Engineer: The target is a STAS/SEC14 domain-containing protein from Chamaesiphon minutus.

Target sequence: MESIVLMSEAVGEVAISDIAMIPRIENERDRLSIAIVYSESDYGNADISGTPESLRQVCQFMIDFVESDRVEATIATLNVDPVPYDRCLQFLSIRREVGAVKVSAIDDKLEIVGNGDRLTTFADWFNFPDDTANGYHCHHEPWDGNEEWVHPQSLPLVIGVGSR

Starting minibinder: MTKEEVRKKAKELAKKLKKFGVQAYQIKQILNVVEDKLDESDDEEVLENIADILEEILEDFKKSLDNPLTDEEKDEKIEYYKEKLKEA

The two are predicted to dock like this:
Amino acid sequence: MESIVLMSEAVGEVAISDIAMIPRIENERDRLSIAIVYSESDYGNADISGTPESLRQVCQFMIDFVESDRVEATIATLNVDPVPYDRCLQFLSIRREVGAVKVSAIDDKLEIVGNGDRLTTFADWFNFPDDTANGYHCHHEPWDGNEEWVHPQSLPLVIGVGSR
Amino acid sequence: MTKEEVRKKAKELAKKLKKFGVQAYQIKQILNVVEDKLDESDDEEVLENIADILEEILEDFKKSLDNPLTDEEKDEKIEYYKEKLKEA
């Protein structure tokens, strides 16, 4: 039990310092049920995929991060065959930084940075109704006119809905 | 034809489509529909129909080596073949 404790929960861990009791164990999620695939050489080139329910896990992870006082958070994702992309990334990370949302691939992570307001808006891109058709997808990528929300150097990202 | 043979044919198609300039997100849509269809059916005729459609996709996009397609034109073809696969 202790985990919540030592693990930098965003909410209310003050009780650890003087009180003998740990107030309660919060739900922990050690892996998101989505897959991230990436190609270095083409038109840019990450894809986050999952069912609507799994993609909402991403939304919630980002909102929980934004509402916390953490400056960075990282969580494991699924390991899948990346074809037709080049690699399967193993982690999603999110970090606070001034400015618009910038998506980058760094080592085996997909890193999302931005200020809290922009990250909150971006989190909603992962909200799809449960009856969204398999194959539906959105493109998050820089273009003329969206620089306030998407950093001009952001990696183009497809967010895709599927049956798994 | 077995499901594994169909999956192998789909992966070979994916490699060739990349060489023909089809983007990874477009190819992934085809591969996902194939997997969904394989999850729905063990019927040998369905599996052979899928394989035939994969070959049709290959031949159609091979023409783009001589007549490059725009991203929009590629998207239109991908949607057409997704529907054809769903009906296999």

Analyst: All structures and binding outcomes here are computed predictions, not measurements.

Engineer: The first mutant makes A24V, K28Q and Q29Y in binder helix 2. Ala24 rests on target Tyr85, and Gln29 grazes target Gly135 and His137. Lys28 lies against target Asp47, Pro84 and Tyr85, with a salt bridge to Asp47 and a hydrogen bond to Ser49. Would you expect these edits to loosen the binder's hold?

Analyst: Yes, the predicted hold loosens greatly, and no reliable bound arrangement emerges. Losing the lysine's charge beside target Asp47 is a plausible cause, though the other edits may contribute.

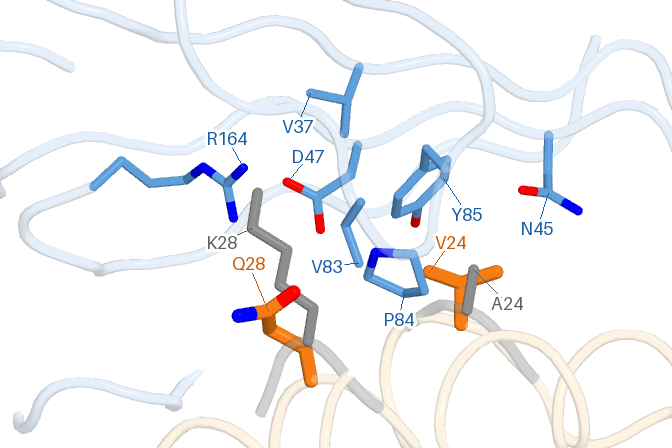
K28Q and A24V near target Asp47, Pro84 and Tyr85, with old side chains gray, new ones orange and target residues blue. In every panel, a dashed line is a polar contact in that particular model; a bond that most other predictions lack is treated as absent in the text.

Engineer: Next come Q23R, K28A and N32S. The binder's loop residue Gln23 touches target Tyr43, Lys28 pairs with target Asp47, and Asn32 in helix 2 has no lasting contact. How does predicted binding compare with the baseline, still the starting design?

Analyst: It is predicted to be far weaker, with no dependable placement on the target. Alanine lacks both the reach and the charge of Lys28, which again casts suspicion on that position without isolating it.

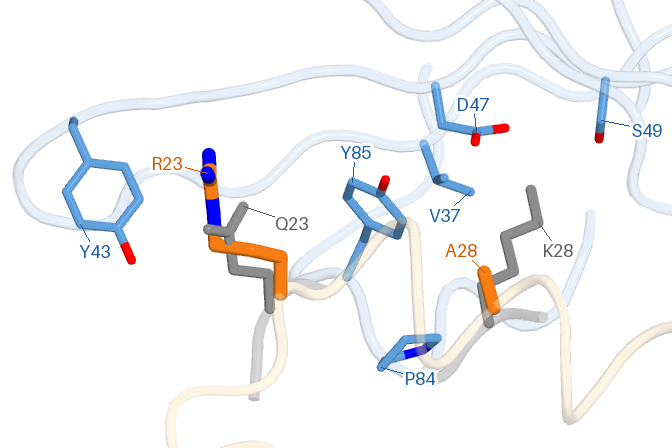
K28A and Q23R near target Tyr43, Asp47, Ser49 and Tyr85.

Engineer: F20L changes a phenylalanine in binder helix 1 that makes no consistent target contact. Is predicted binding diminished?

Analyst: No, predicted binding is enhanced, and this mutant becomes the baseline. Leu20 makes no consistent contact either, so the contacts don't explain the gain. The smaller side chain might suit the binder's own packing.

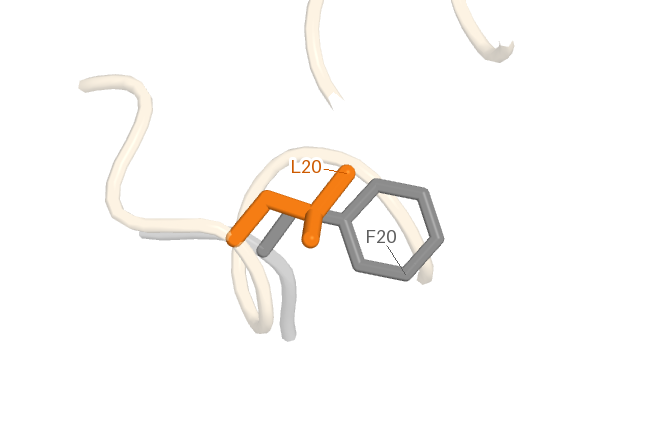
F20L, with no target residue near enough to draw.

Engineer: Would you expect A24L, which enlarges the helix 2 alanine resting on target Tyr85, to loosen the hold?

Analyst: No, the modelled hold is about the same, so the edit is not kept. Leu24 reaches target Pro84 as well as Tyr85, and binder Gln29 gains a hydrogen bond to target His137. The nonpolar patch seems to have room for leucine, but added contact brings no clear benefit here.

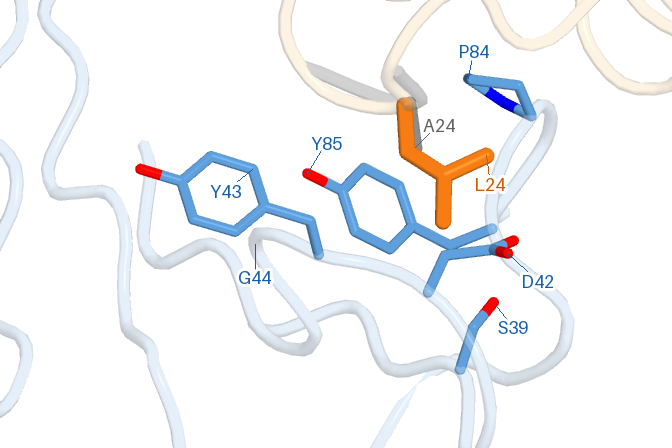
A24L near target Tyr43, Pro84 and Tyr85.

Engineer: Now take K28L, Q29Y and D36Q, all in helix 2. Lys28 bonds with target Asp47 and Ser49, and Gln29 skims target Gly135 and His137. Asp36 hydrogen-bonds to target Ser163 and forms a salt bridge with Arg164. Describe the predicted binding against the baseline.

Analyst: It is computed to be weaker. Leu28 keeps the packing and adds target Arg164, but loses the lysine's polar bonds. Tyr29 hydrogen-bonds to target Asp47 and the Gly160 backbone, also lying against Gly135, His137 and Val158. Gln36 turns to target Asn134. Elsewhere, the binder gains contacts with target Asp42 and Tyr43, while its Leu31 leaves target Val83. The new contacts probably fail to repay the lost salt bridges.

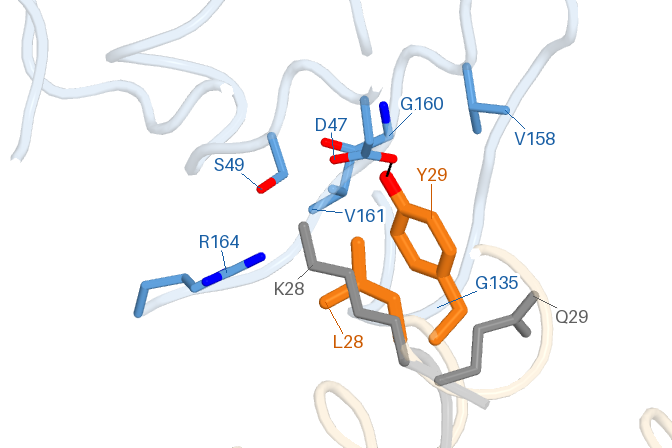
Q29Y and K28L near target Asp47, Ser49, Val158, Gly160 and Arg164.

Engineer: Consider K18Q, L31F and K82I. Lys18 in helix 1 pairs with target Asp86 and hydrogen-bonds to the Pro84 backbone. Leu31 in helix 2 sits against target Val83, and Lys82 in helix 4 brushes target Gly135. Is predicted binding diminished?

Analyst: Yes, sharply, and the prediction offers no trustworthy complex. Glutamine cannot form the salt bridge, and phenylalanine might crowd target Val83, but their effects can't be separated.

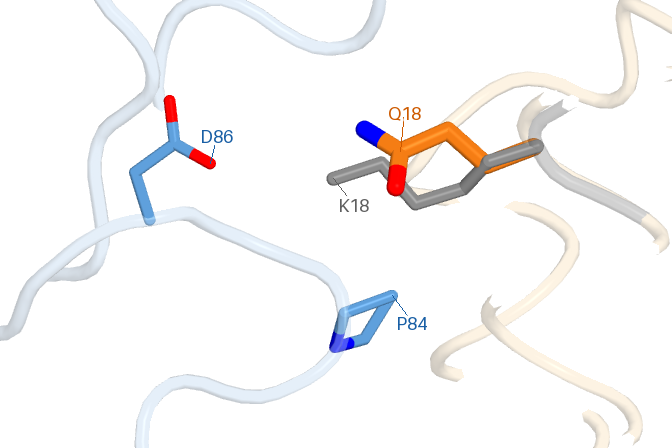
K18Q, overlaid on the baseline's pose, near target Pro84 and Asp86.

Engineer: G21V replaces a binder loop glycine with no stable target contact. Would you expect it to loosen the hold?

Analyst: Yes, the predicted hold is far looser, and the binder's position becomes uncertain. No lost contact accounts for that. Glycine allows backbone angles that valine resists, so the edit may distort the turn between helices 1 and 2.

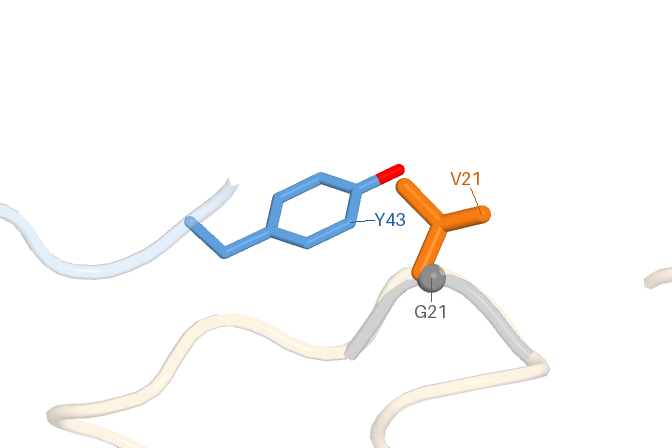
G21V, overlaid on the baseline's pose, near target Tyr43.

Engineer: D75E lengthens an acidic side chain in binder helix 4 that has no regular target partner. How does this mutant compare?

Analyst: It is predicted to bind much as the baseline does, and is not kept. Glu75 also lacks a partner, although binder Gln29 picks up the hydrogen bond to target His137. Keeping the same charge outside the interface probably changes little.

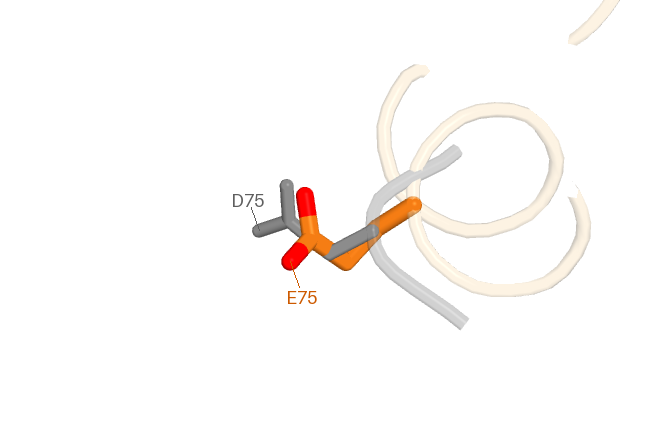
D75E, with no target residue close enough to show.

Engineer: E87N removes a charge from binder helix 4, again at a position without lasting target contact. Is predicted binding diminished?

Analyst: No, computed binding is essentially unchanged, and the baseline stays. Asn87 doesn't engage the target either, which suggests this charge matters little.

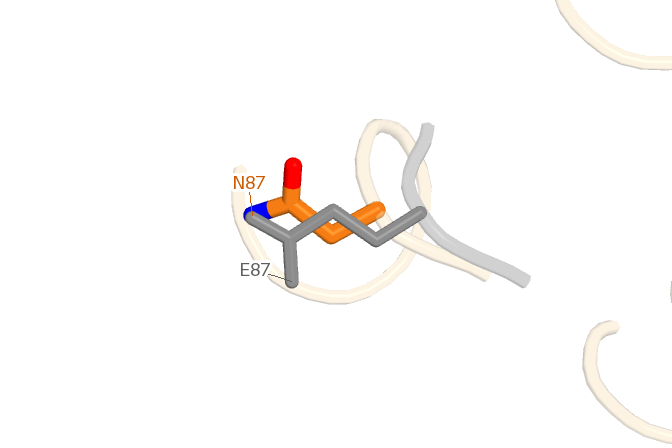
E87N, with no target residue within drawing range.

Engineer: D36N alters the helix 2 aspartate that bonds with target Ser163 and Arg164. Would you expect a looser hold?

Analyst: Yes, the modelled hold is much looser. Asn36 only grazes target Asn134 and Ser163, with the salt bridge and hydrogen bond gone. Asparagine is nearly the same size as aspartate but neutral, so this lone edit points to a need for negative charge opposite target Arg164.

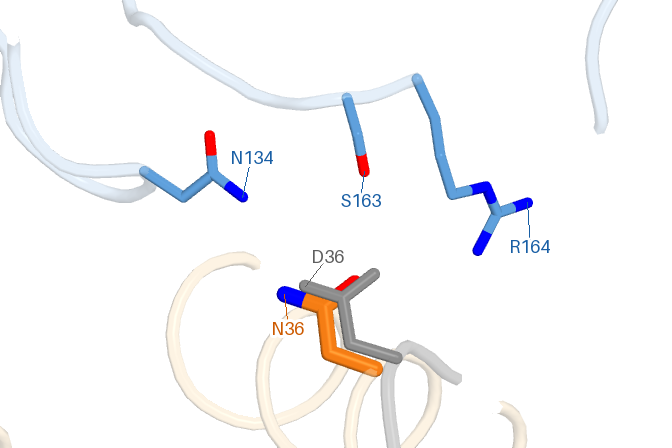
D36N near target Asn134, Ser163 and Arg164.

Engineer: The next mutant combines K9R, A24L and L65I. Binder Ala24 touches target Tyr85, while Lys9 in helix 1 and Leu65 in helix 3 have no consistent target contact. Describe its predicted binding relative to the baseline.

Analyst: It is predicted to bind more tightly, and all three edits join F20L in the baseline. Leu24 covers target Pro84 and Tyr85, while Arg9 and Ile65 stay out of the interface. Since A24L alone made little difference, the gain seems to need one or both of the others, perhaps together with it. The contacts don't show how.

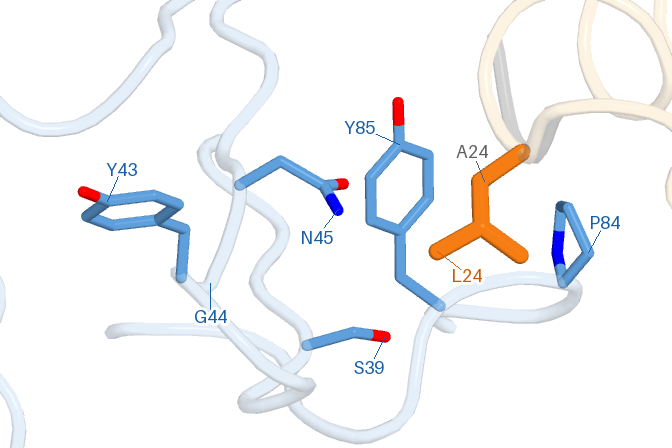
A24L near target Tyr43, Asn45, Pro84 and Tyr85.

Engineer: What about K11W, K18R and Y25L? In binder helix 1, Lys11 pairs with target Asp81, and Lys18 bonds with target Asp86 and Pro84. Tyr25 in helix 2 lies across target His137, His139 and Val158. Is predicted binding diminished?

Analyst: Yes, predicted binding falls steeply, with no credible docked structure. Tryptophan cannot replace a salt bridge, and leucine lacks tyrosine's broad ring. Either could matter, as could arginine's different shape, even though it keeps the charge.

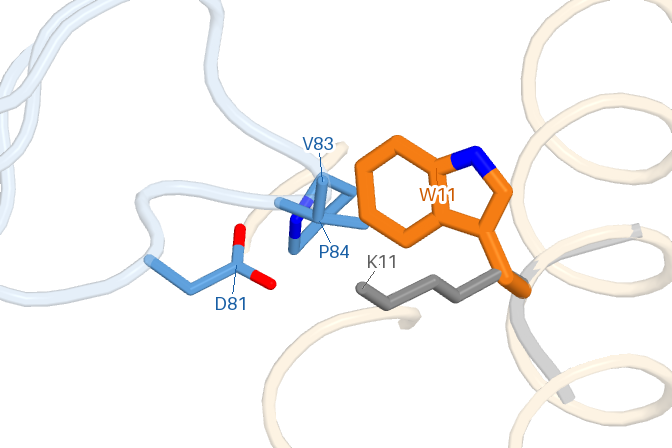
K11W, overlaid on the baseline's pose, near target Asp81, Val83 and Pro84.

Engineer: Q23K and A88V change binder loop positions, and K86R changes helix 4. None of the old residues has a persistent target contact in this baseline. Would you expect the edits to loosen the hold?

Analyst: No, they tighten the predicted hold, and all three enter the baseline. Arg86 hydrogen-bonds to the backbone of target Asn134, while Lys23 and Val88 find no regular partner. Arginine's longer reach may supply the gain, but no mutant tests it alone.

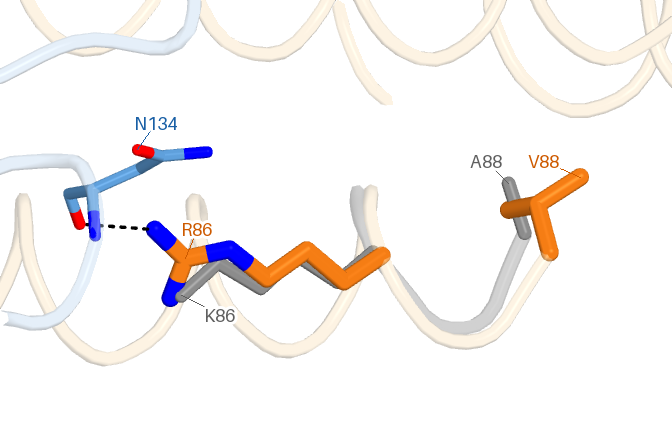
K86R and A88V, shown with target Asn134.

Engineer: Now Y25H, K28W and D36R, in helix 2. Tyr25 covers target His137, His139 and Val158, and its backbone hydrogen-bonds to target Tyr85. Lys28 bonds with target Asp47 and Ser49, and Asp36 with target Ser163 and Arg164. How does this mutant compare with the baseline?

Analyst: It is modelled to bind more weakly, in a shifted position. His25 loses target His137. Trp28 packs broadly, reaching target Val37, Pro82 and Val83, and hydrogen-bonds to Asp47 and Ser49, but has no salt bridge. Arg36 merely rests on target Asn134, possibly repelled by Arg164. Binder Lys11 takes over from Leu31 against target Val83. Extra packing again seems a poor substitute for matched charges.

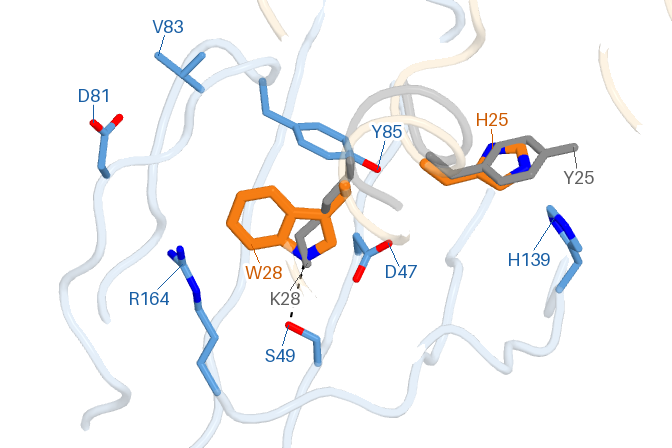
K28W and Y25H near target Asp47, Ser49, Tyr85 and His139.

Engineer: K16E, Q26L and D75E fall in binder helices 1, 2 and 4, respectively, at positions without stable target contacts. Is predicted binding diminished?

Analyst: No, it is predicted to stay about level, and the edits are not kept. None of the new side chains engages the target, which probably explains why even a charge reversal is tolerated.

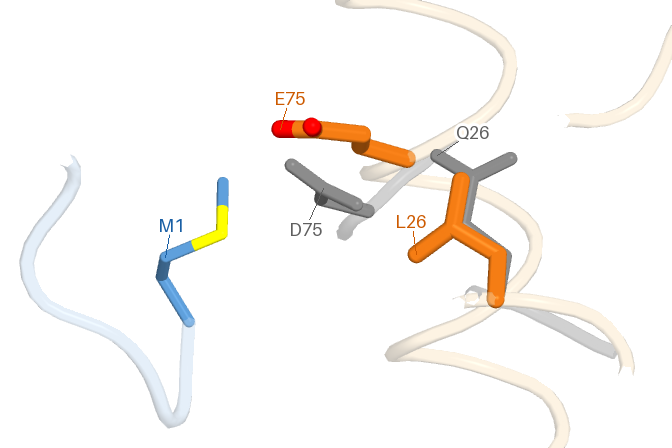
D75E and Q26L, shown with target Met1.

Engineer: Which design is best overall?

Analyst: The one carrying K9R, F20L, Q23K, A24L, L65I, K86R and A88V. It is predicted to bind far better than the start, with a confidently modelled interface.

Final sequence: MTKEEVRKRAKELAKKLKKLGVKLYQIKQILNVVEDKLDESDDEEVLENIADILEEILEDFKKSIDNPLTDEEKDEKIEYYKEKLREV

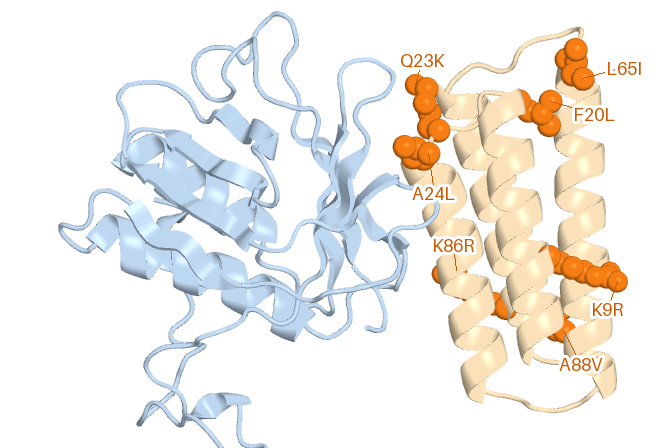
The final complex, with the target pale blue, the binder pale orange and side chains that differ from the start as orange spheres.

Engineer: What does this target want from a binder?

Analyst: The predictions favor a nonpolar patch on helix 2 framed by complementary charges. Binder Leu24, Ile27 and Leu31 cover the target's Val83, Pro84 and Tyr85 loop, while the ring of binder Tyr25 lies on target His137, His139 and Val158.

Positive side chains suit binder positions 11, 18 and 28, facing target Asp81, Asp86 and Asp47, respectively. Negative ones suit positions 36 and 39, facing target Arg164. Among these, only Asp36 is tested by a lone edit. Binder Gln29 and Arg86 add hydrogen bonds to target His137 and the Asn134 backbone.

The predictions also favor leucine over phenylalanine at binder position 20, and glycine over valine at 21, though neither position steadily touches the target. They argue against neutralizing or reversing binder Asp36 and against trading salt bridges for bulk. Every mutant replacing binder Lys28 fares worse, always alongside other edits, so keeping that lysine is the safer choice.